The target is the C1q domain of human Cerebellin-4.

Target sequence: AANSKVAFSAVRSTNHEPSEMSNKTRIIYFDQILVNVGNFFTLESVFVAPRKGIYSFSFHVIKVYQSQTIQVNLMLNGKPVISAFAGDKDVTREAATNGVLLYLDKEDKVYLKLEKGNLVGGWQYSTFSGFLVFPL

Starting nanobody, numbered sequentially along the chain: QLQLVETGGGLVKPGGSLRLSCVVSGFTVSKSYMAWVRQAPGKELEWVSDIFQYVNDYYYADSVKGRFTISTDNAKNTLYLQMSSLKPEDTAVYYCARDVGISGDEYDYWGQGTQVTVSS

The predicted pose of the binder on its target:
């Protein structure tokens, strides 16, 4: 199969308010796919690299509720690679955002995880995207 | 049709071990966050552990760390909780559940529960 065209862009298209009982970390699911060339971004919101190469990733996770901080980790095979933080005690929309180039091997899994906080009040239009810069 | 069925509960002495099983039909266990949640008599539900096997993501409540191990058998579509060094405070009904919350603890499907009693 042709693995030279790899790109995805996912967005959260609706607000979802999780249970108030939650204080656990979780993978962040995206419900709308804008781009998925090669179909390597799965329904579980996990990118699975089809080949060895250098890949670019970026994410922008919005929070709206005051009085909490979120931490978003970009995970590679279960290990955090980079993080982003957003939040303070004021009433503002904020985004946890970061980006990185990564060396990946075939079948490496990349996904976002909410390490701290919650997305109560909505996180609509949060995004996660990535593409193959070049194969190795 | 989605179904989760727990087994493996029983009466055990303090310090003992049990393995709970949750056989799942209707969805793939390894591609969901699966959780064990317990309810002691007269208490609120307490999250125990969860797993997202697809990315090797495992978590435990502080009260059970080092004593309990969550796992899956993907061929049997089954979730397990291996409990050791059991204490009287582990006495509860244990449920398996599918967790769909972005921040966790949003369970859309539950098993019927299995009773674990730790008593001398």
């Amino acid at each position: 199969a042709a693995n030279s065209k790899v790109a995805f862009s996912a967005v959260r298209s609706t607000n979802h308010e999780p249970s108030e009982m939650s204080n656990k970390t979780r993978i962040i699911y995206f419900d709308q796919i804008l781009v998925n060339v090669g179909n390597f971004f799965t329904l579980e919101s996990v990118f699975v690299a089809p080949r060895k190469g250098i890949y670019s990733f970026s994410f922008h996770v919005i929070k709206v509720y005051q009085s909490q901080t979120i931490q978003v980790n970009l995970m590679l095979n279960g290990k955090p690679v980079i993080s982003a933080f957003a939040g303070d005690k004021d009433v503002t929309r904020e985004a946890a955002t970061n980006g990185v180039l990564l060396y990946l091997d075939k079948e490496d899994k990349v996904y976002l995880k909410l390490e701290k906080g919650n997305l109560v009040g909505g996180w609509q239009y949060s995004t996660f995207s990535g593409f193959l810069v070049f194969p190795l | 049709q989605l179904q989760l069925v727990e087994t493996g509960g029983g009466l055990v002495k303090p310090g003992g071990s049990l393995r709970l099983s949750c056989v799942v039909s209707g969805f793939t266990v390894s591609k969901s966050y699966m959780a064990w949640v317990r309810q002691a008599p007269g208490k609120e539900l307490e999250w125990v552990s969860d797993i997202f096997q697809y990315v090797n993501d495992y978590y435990y409540a502080d009260s059970v760390k080092g004593r309990f191990t969550i796992s899956t058998d993907n061929a049997k579509n089954t979730l397990y909780l291996q409990m050791s060094s059991l204490k009287p405070e582990d006495t509860a009904v244990y449920y398996c559940a599918r967790d769909v919350g972005i921040s966790g603890d949003e369970y859309d499907y539950w098993g019927q529960g299995t009773q674990v009693t730790v008593s001398s």

All structures and outcomes here are computed predictions, not laboratory measurements.

What does D99Y/I102Q/S103Q/E106Y do in the binder's CDR3 loop?

Result: The variant ranks just as poorly as the start. Two acids become tyrosines and two neighbouring residues become glutamines, but the nanobody has no reliable placement on the target before or after. None of these swaps is kept.

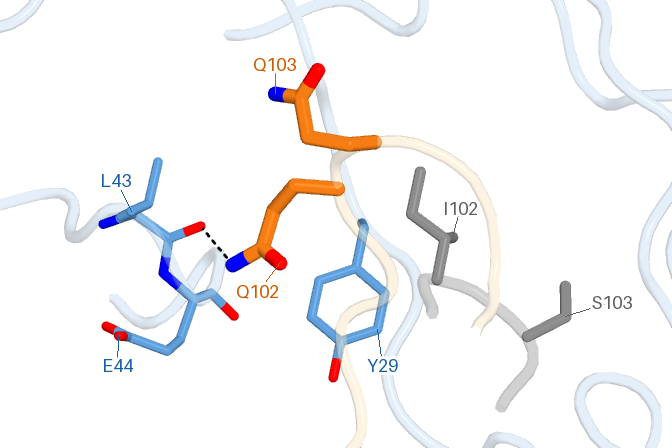
I102Q/S103Q near target Tyr29, Leu43 and Glu44, with the old binder laid onto the new pose, old side chains in gray, new ones in orange and target residues in blue. In every panel, a dashed line is a polar contact in that particular model; the text follows the consensus of the predictions, so the two can differ.

What about S103N alone, in the same loop?

Result: This swap is predicted to strengthen binding. The nanobody now settles into a credible position, with the backbone of its Asn103 hydrogen-bonded to target Ser22. A backbone contact does not explain why asparagine beats serine. This becomes the best design so far.

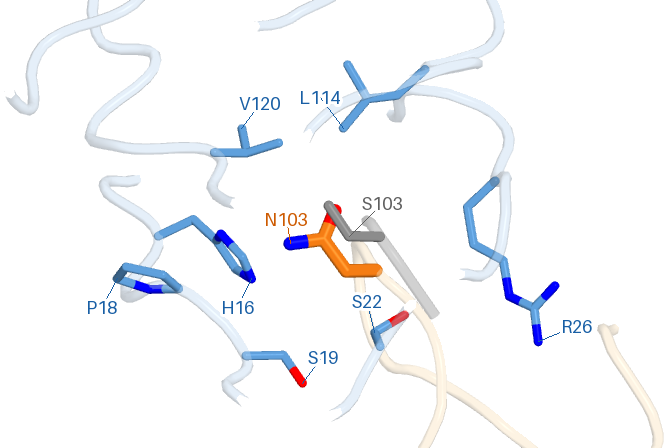
S103N, with target residues including His16, Ser19, Ser22 and Arg26.

How does Y54F/G101L/I102A/G104P fare, with one swap in CDR2 and three in CDR3?

Result: It is expected to be a much stronger binder, and all four swaps carry forward. The binder's two glycines only grazed the target. Now Leu101 rests against target Tyr29 and Glu44, and Pro104 against target His16 and Arg26. Binder Ala102 trades isoleucine's contacts with target Arg12, His16 and Trp123 for a backbone hydrogen bond to Arg12 and contact with Tyr29.

In CDR2, Phe54 keeps tyrosine's contacts with target Glu44, Val46 and Lys109, adding a backbone hydrogen bond to Lys109. The pose also shifts, bringing binder Tyr59 against target Lys24 and Thr25. Filling space at the glycines plausibly helps, but this variant cannot assign credit.

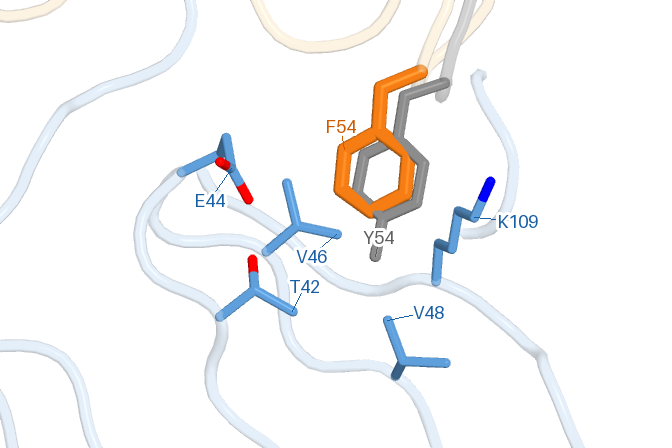
Y54F beside target Thr42, Glu44, Val46, Val48 and Lys109.

What happens when P104G returns that CDR3 proline to glycine?

Result: Predicted binding weakens sharply. Binder Pro104 lay against target His16 and Arg26, and without it the complex has no dependable pose. The ring probably supplies both contact surface and stiffness in this version of the loop, and it stays.

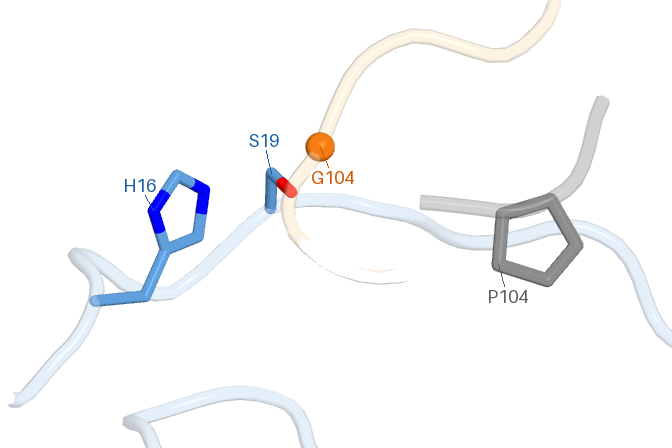
P104G near target His16 and Ser19, with the old binder laid onto the new pose.

What comes of Y33D/Y59T, in CDR1 and CDR2?

Result: The variant ranks far lower and is dropped. Binder Tyr33 leaned on target Arg26 and Ile27, hydrogen-bonding to the latter's backbone. Binder Tyr59 met target Lys24 and Thr25, with hydrogen bonds to Thr25 and Lys113. With both gone, no convincing pose remains. The shorter replacements likely lack the reach, though either swap could be responsible.

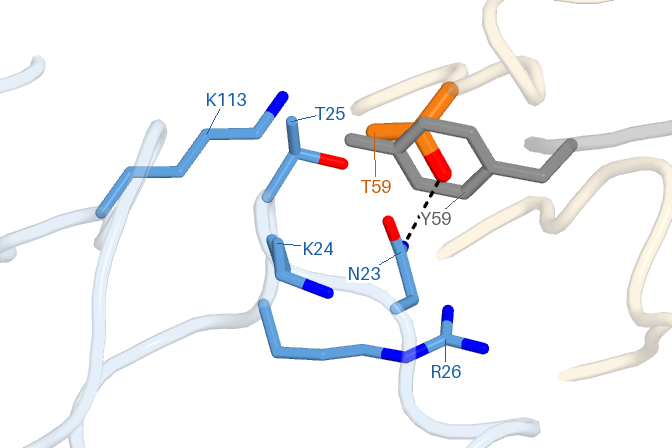
Y59T with target Asn23, Lys24, Thr25, Arg26 and Lys113.

Where does K31R/D99E/A102G/P104G land, spanning CDR1 and CDR3?

Result: It ranks about level with the best design so far and is not adopted. Binder Arg31 turns a simple contact with target Glu44 into a salt bridge, while Glu99 keeps the bridge to target Arg26 and also lies against it. The new glycines give up the hydrogen bond to target Arg12 and snug contacts with Tyr29, His16 and Arg26. The pose shifts, and the gains may offset the losses, so losing the proline is tolerable in some company.

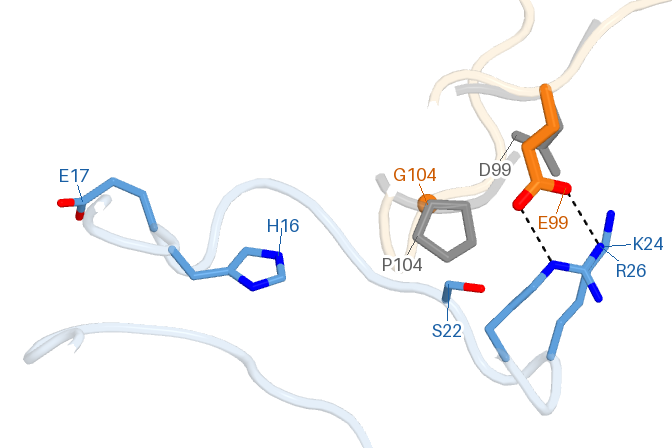
D99E/P104G near target His16, Glu17, Ser22, Lys24 and Arg26.

How does CDR3 respond to L101G/D105G?

Result: The pair is expected to hurt, and is set aside. Binder Leu101 covered target Tyr29 and Glu44, whereas glycine only brushes Tyr29. Binder Gly105 still hydrogen-bonds to target Ser19, through its backbone, but lacks aspartate's salt bridge to Lys24. Either loss could matter on this evidence.

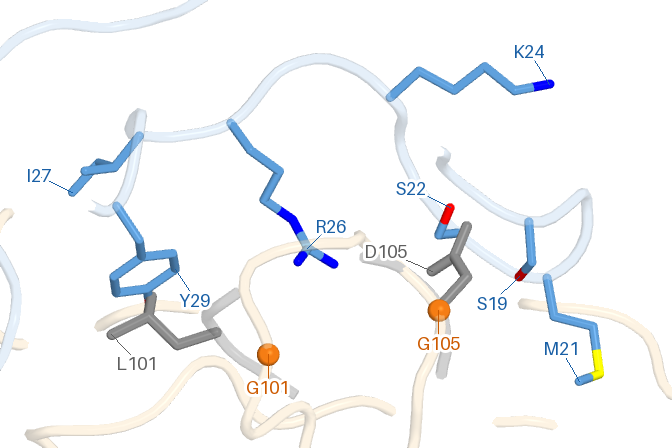
L101G/D105G, with target residues including Ser19, Lys24 and Tyr29.

And V55I/D105G, which pairs the aspartate swap with one in CDR2?

Result: This is a better predicted binder and becomes the best design so far. Binder Ile55 keeps valine's contacts with target Val46 and Tyr111 and also reaches Ile27, a sensible fit for a larger hydrophobic side chain. Binder Gly105 loses the bridge to target Lys24, but nearby Pro104 and Tyr107 gain hydrogen bonds to the target backbone at Ser19 and Met21. Neither swap is isolated, though L101G now looks the likelier culprit in the previous variant.

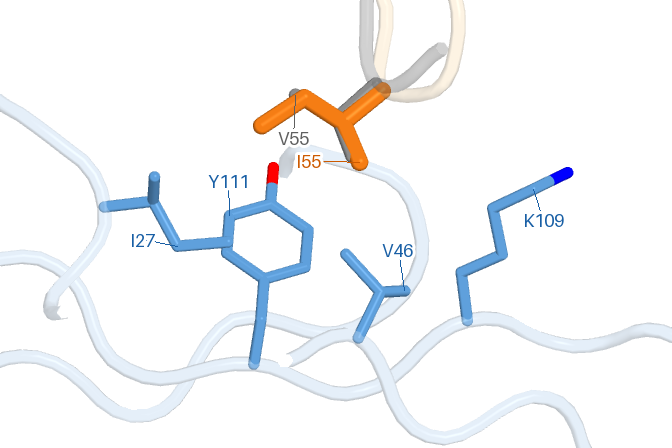
V55I among target Ile27, Val46, Lys109 and Tyr111.

What does a larger CDR2 ring, F54W, change?

Result: Predicted binding is essentially unchanged, so Phe54 stays. Tryptophan adds target Glu44 and Val48 to the existing contacts with Thr42, Val46 and Lys109. Meanwhile, binder Lys31 and Ile55 lose touch with target Glu44 and Val46 respectively, which may cancel the gain.

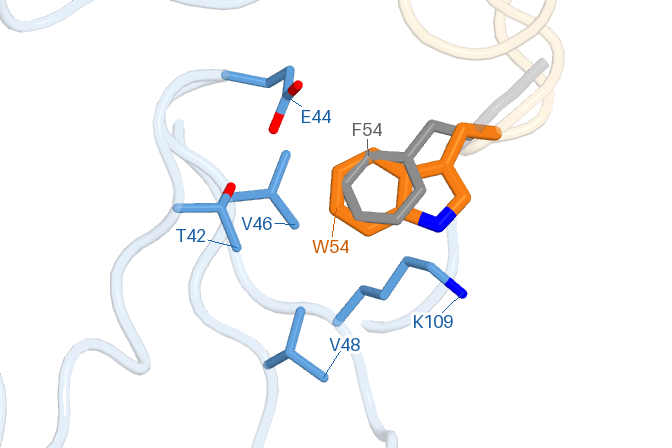
F54W beside target Thr42, Glu44, Val46, Val48 and Lys109.

How does K31R/L101G/P104G/G105D compare, in CDR1 and CDR3?

Result: It ranks lower and is discarded. Binder Arg31 and Asp105 add salt bridges to target Glu44 and Lys24. However, the pose shifts, and the glycines surrender leucine's hold on target Tyr29 and Glu44 and proline's on His16, Pro18, Ser19 and Arg26. The added charge pairs apparently cannot replace that close fit.

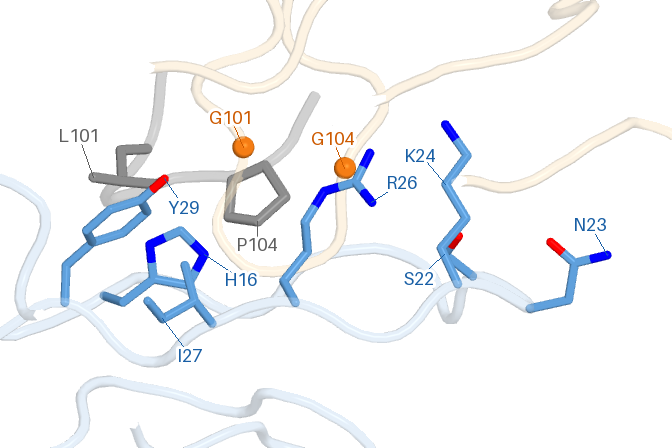
L101G/P104G, with target residues including His16, Lys24, Arg26 and Tyr29.

What is the effect of I55V/D99E/P104G/G105D, in CDR2 and CDR3?

Result: The variant is expected to be a weaker binder and is not kept. Binder Val55 meets the same target residues as isoleucine, and Glu99 and Asp105 each gain a bridge to target Lys24. But binder Gly104 only skims the surface proline occupied, and Tyr33 and Tyr59 lose contacts, including those with target Ile27 and Thr25. Lost packing may again outweigh new polar contacts.

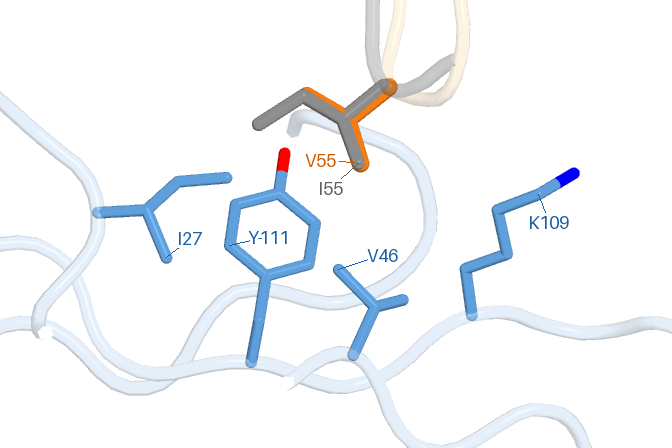
I55V among target Ile27, Val46, Lys109 and Tyr111.

What does the CDR3 swap D99E do by itself?

Result: It is predicted to strengthen binding, and it carries forward. Binder Asp99 bridged only to target Arg26, while glutamate lies along Arg26 and pairs with Lys24 too. Its extra methylene probably lets one acid serve both positive groups. Binder Asp50 also regains a bridge to target Lys24, although Pro104 loses its hydrogen bond to target Ser19.

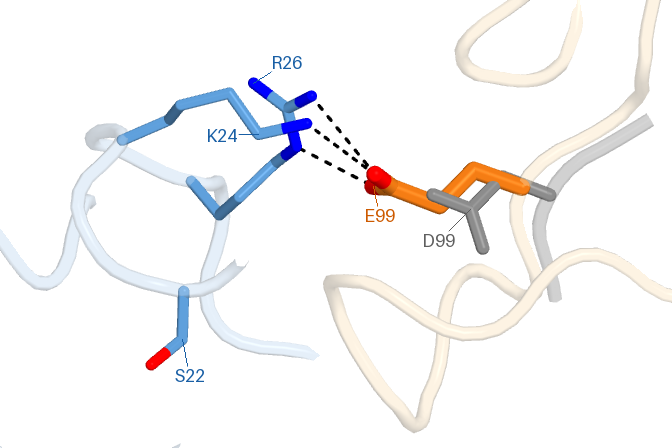
D99E with target Ser22, Lys24 and Arg26.

What follows from K31R/Y59W/L101H/N103H, across all three loops?

Result: This is a far poorer predicted binder, and it is dropped. Binder Trp59 touches target Thr25 but lacks tyrosine's hydrogen bond to Lys113. Binder His101 keeps target Tyr29 but loses Glu44, and binder Asp50 and Glu99 both let go of target Lys24. A salt bridge from binder Arg31 to target Glu44 and a hydrogen bond from His103 to the target's Asn15 backbone do not compensate. No single swap can be blamed.

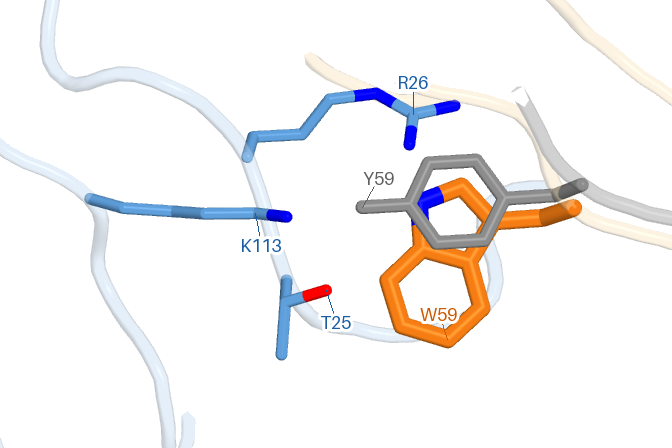
Y59W near target Thr25, Arg26 and Lys113.

How about K31H in CDR1?

Result: The ranking holds about steady, and Lys31 stays. Histidine sits against target Glu44 as lysine did, suggesting that a full positive charge matters little here.

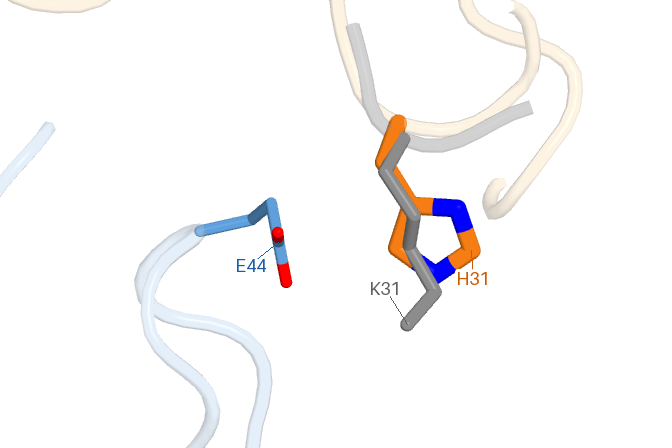
K31H beside target Glu44.

What does L101G do on its own in CDR3?

Result: It is expected to hurt badly, so leucine stays. Glycine loses target Glu44 and scarcely reaches Tyr29, and neighbouring binder Ala102 loses Tyr29 as well. Leucine's hydrophobic bulk probably covers that aromatic ring and helps seat the loop.

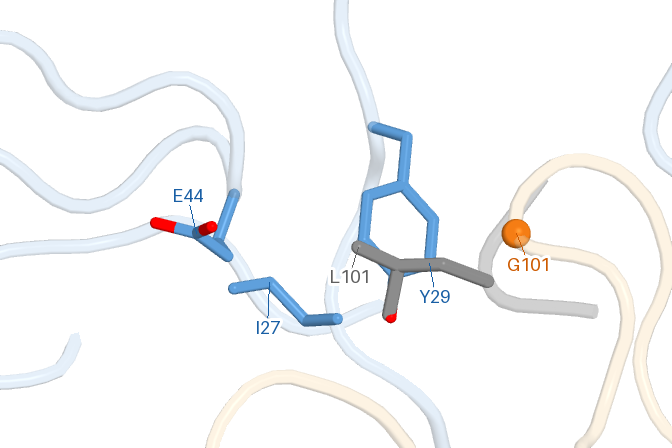
L101G near target Ile27, Tyr29 and Glu44.

The best design overall is Y54F/V55I/D99E/G101L/I102A/S103N/G104P/D105G. It ranks far above the start and has a confidently predicted interface.

Final sequence: QLQLVETGGGLVKPGGSLRLSCVVSGFTVSKSYMAWVRQAPGKELEWVSDIFQFINDYYYADSVKGRFTISTDNAKNTLYLQMSSLKPEDTAVYYCAREVLANPGEYDYWGQGTQVTVSS

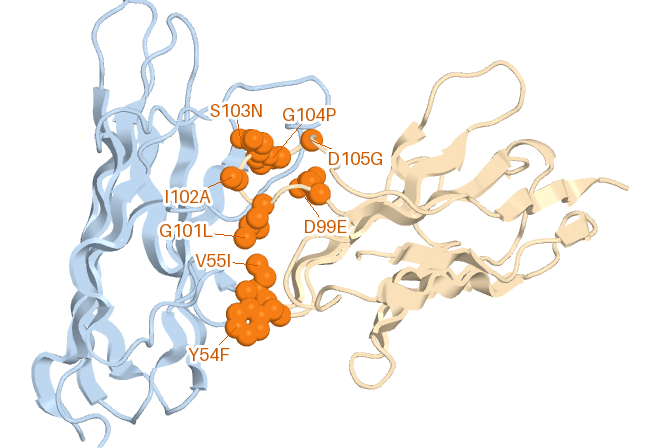
The final complex, with the target pale blue, the binder pale orange and side chains that differ from the start as orange spheres.

For this target, the predictions favor a CDR3 with leucine at 101 against target Tyr29 and Glu44, proline at 104 against His16 and Arg26, and a long acid at 99 reaching Lys24 and Arg26. Single swaps support all three, as well as asparagine at 103, whose role is unclear. Binder Ala102 adds a backbone hydrogen bond to target Arg12.

In the other loops, they favor an aromatic at 54 and a branched hydrophobic residue at 55, over the target patch of Ile27, Val46 and Tyr111. Binder Tyr33 and Tyr59 look worth keeping for target Arg26 and Lys113, although the evidence comes from combined swaps. Binder Asp50 and Asp57, never varied, pair with those same basic residues.

The predictions argue against glycine at binder position 101, against glycine at 104 in most settings, and against shortening both tyrosines. Extra bulk at 54 or histidine at 31 offers no clear gain, and added salt bridges are an unreliable substitute for close packing.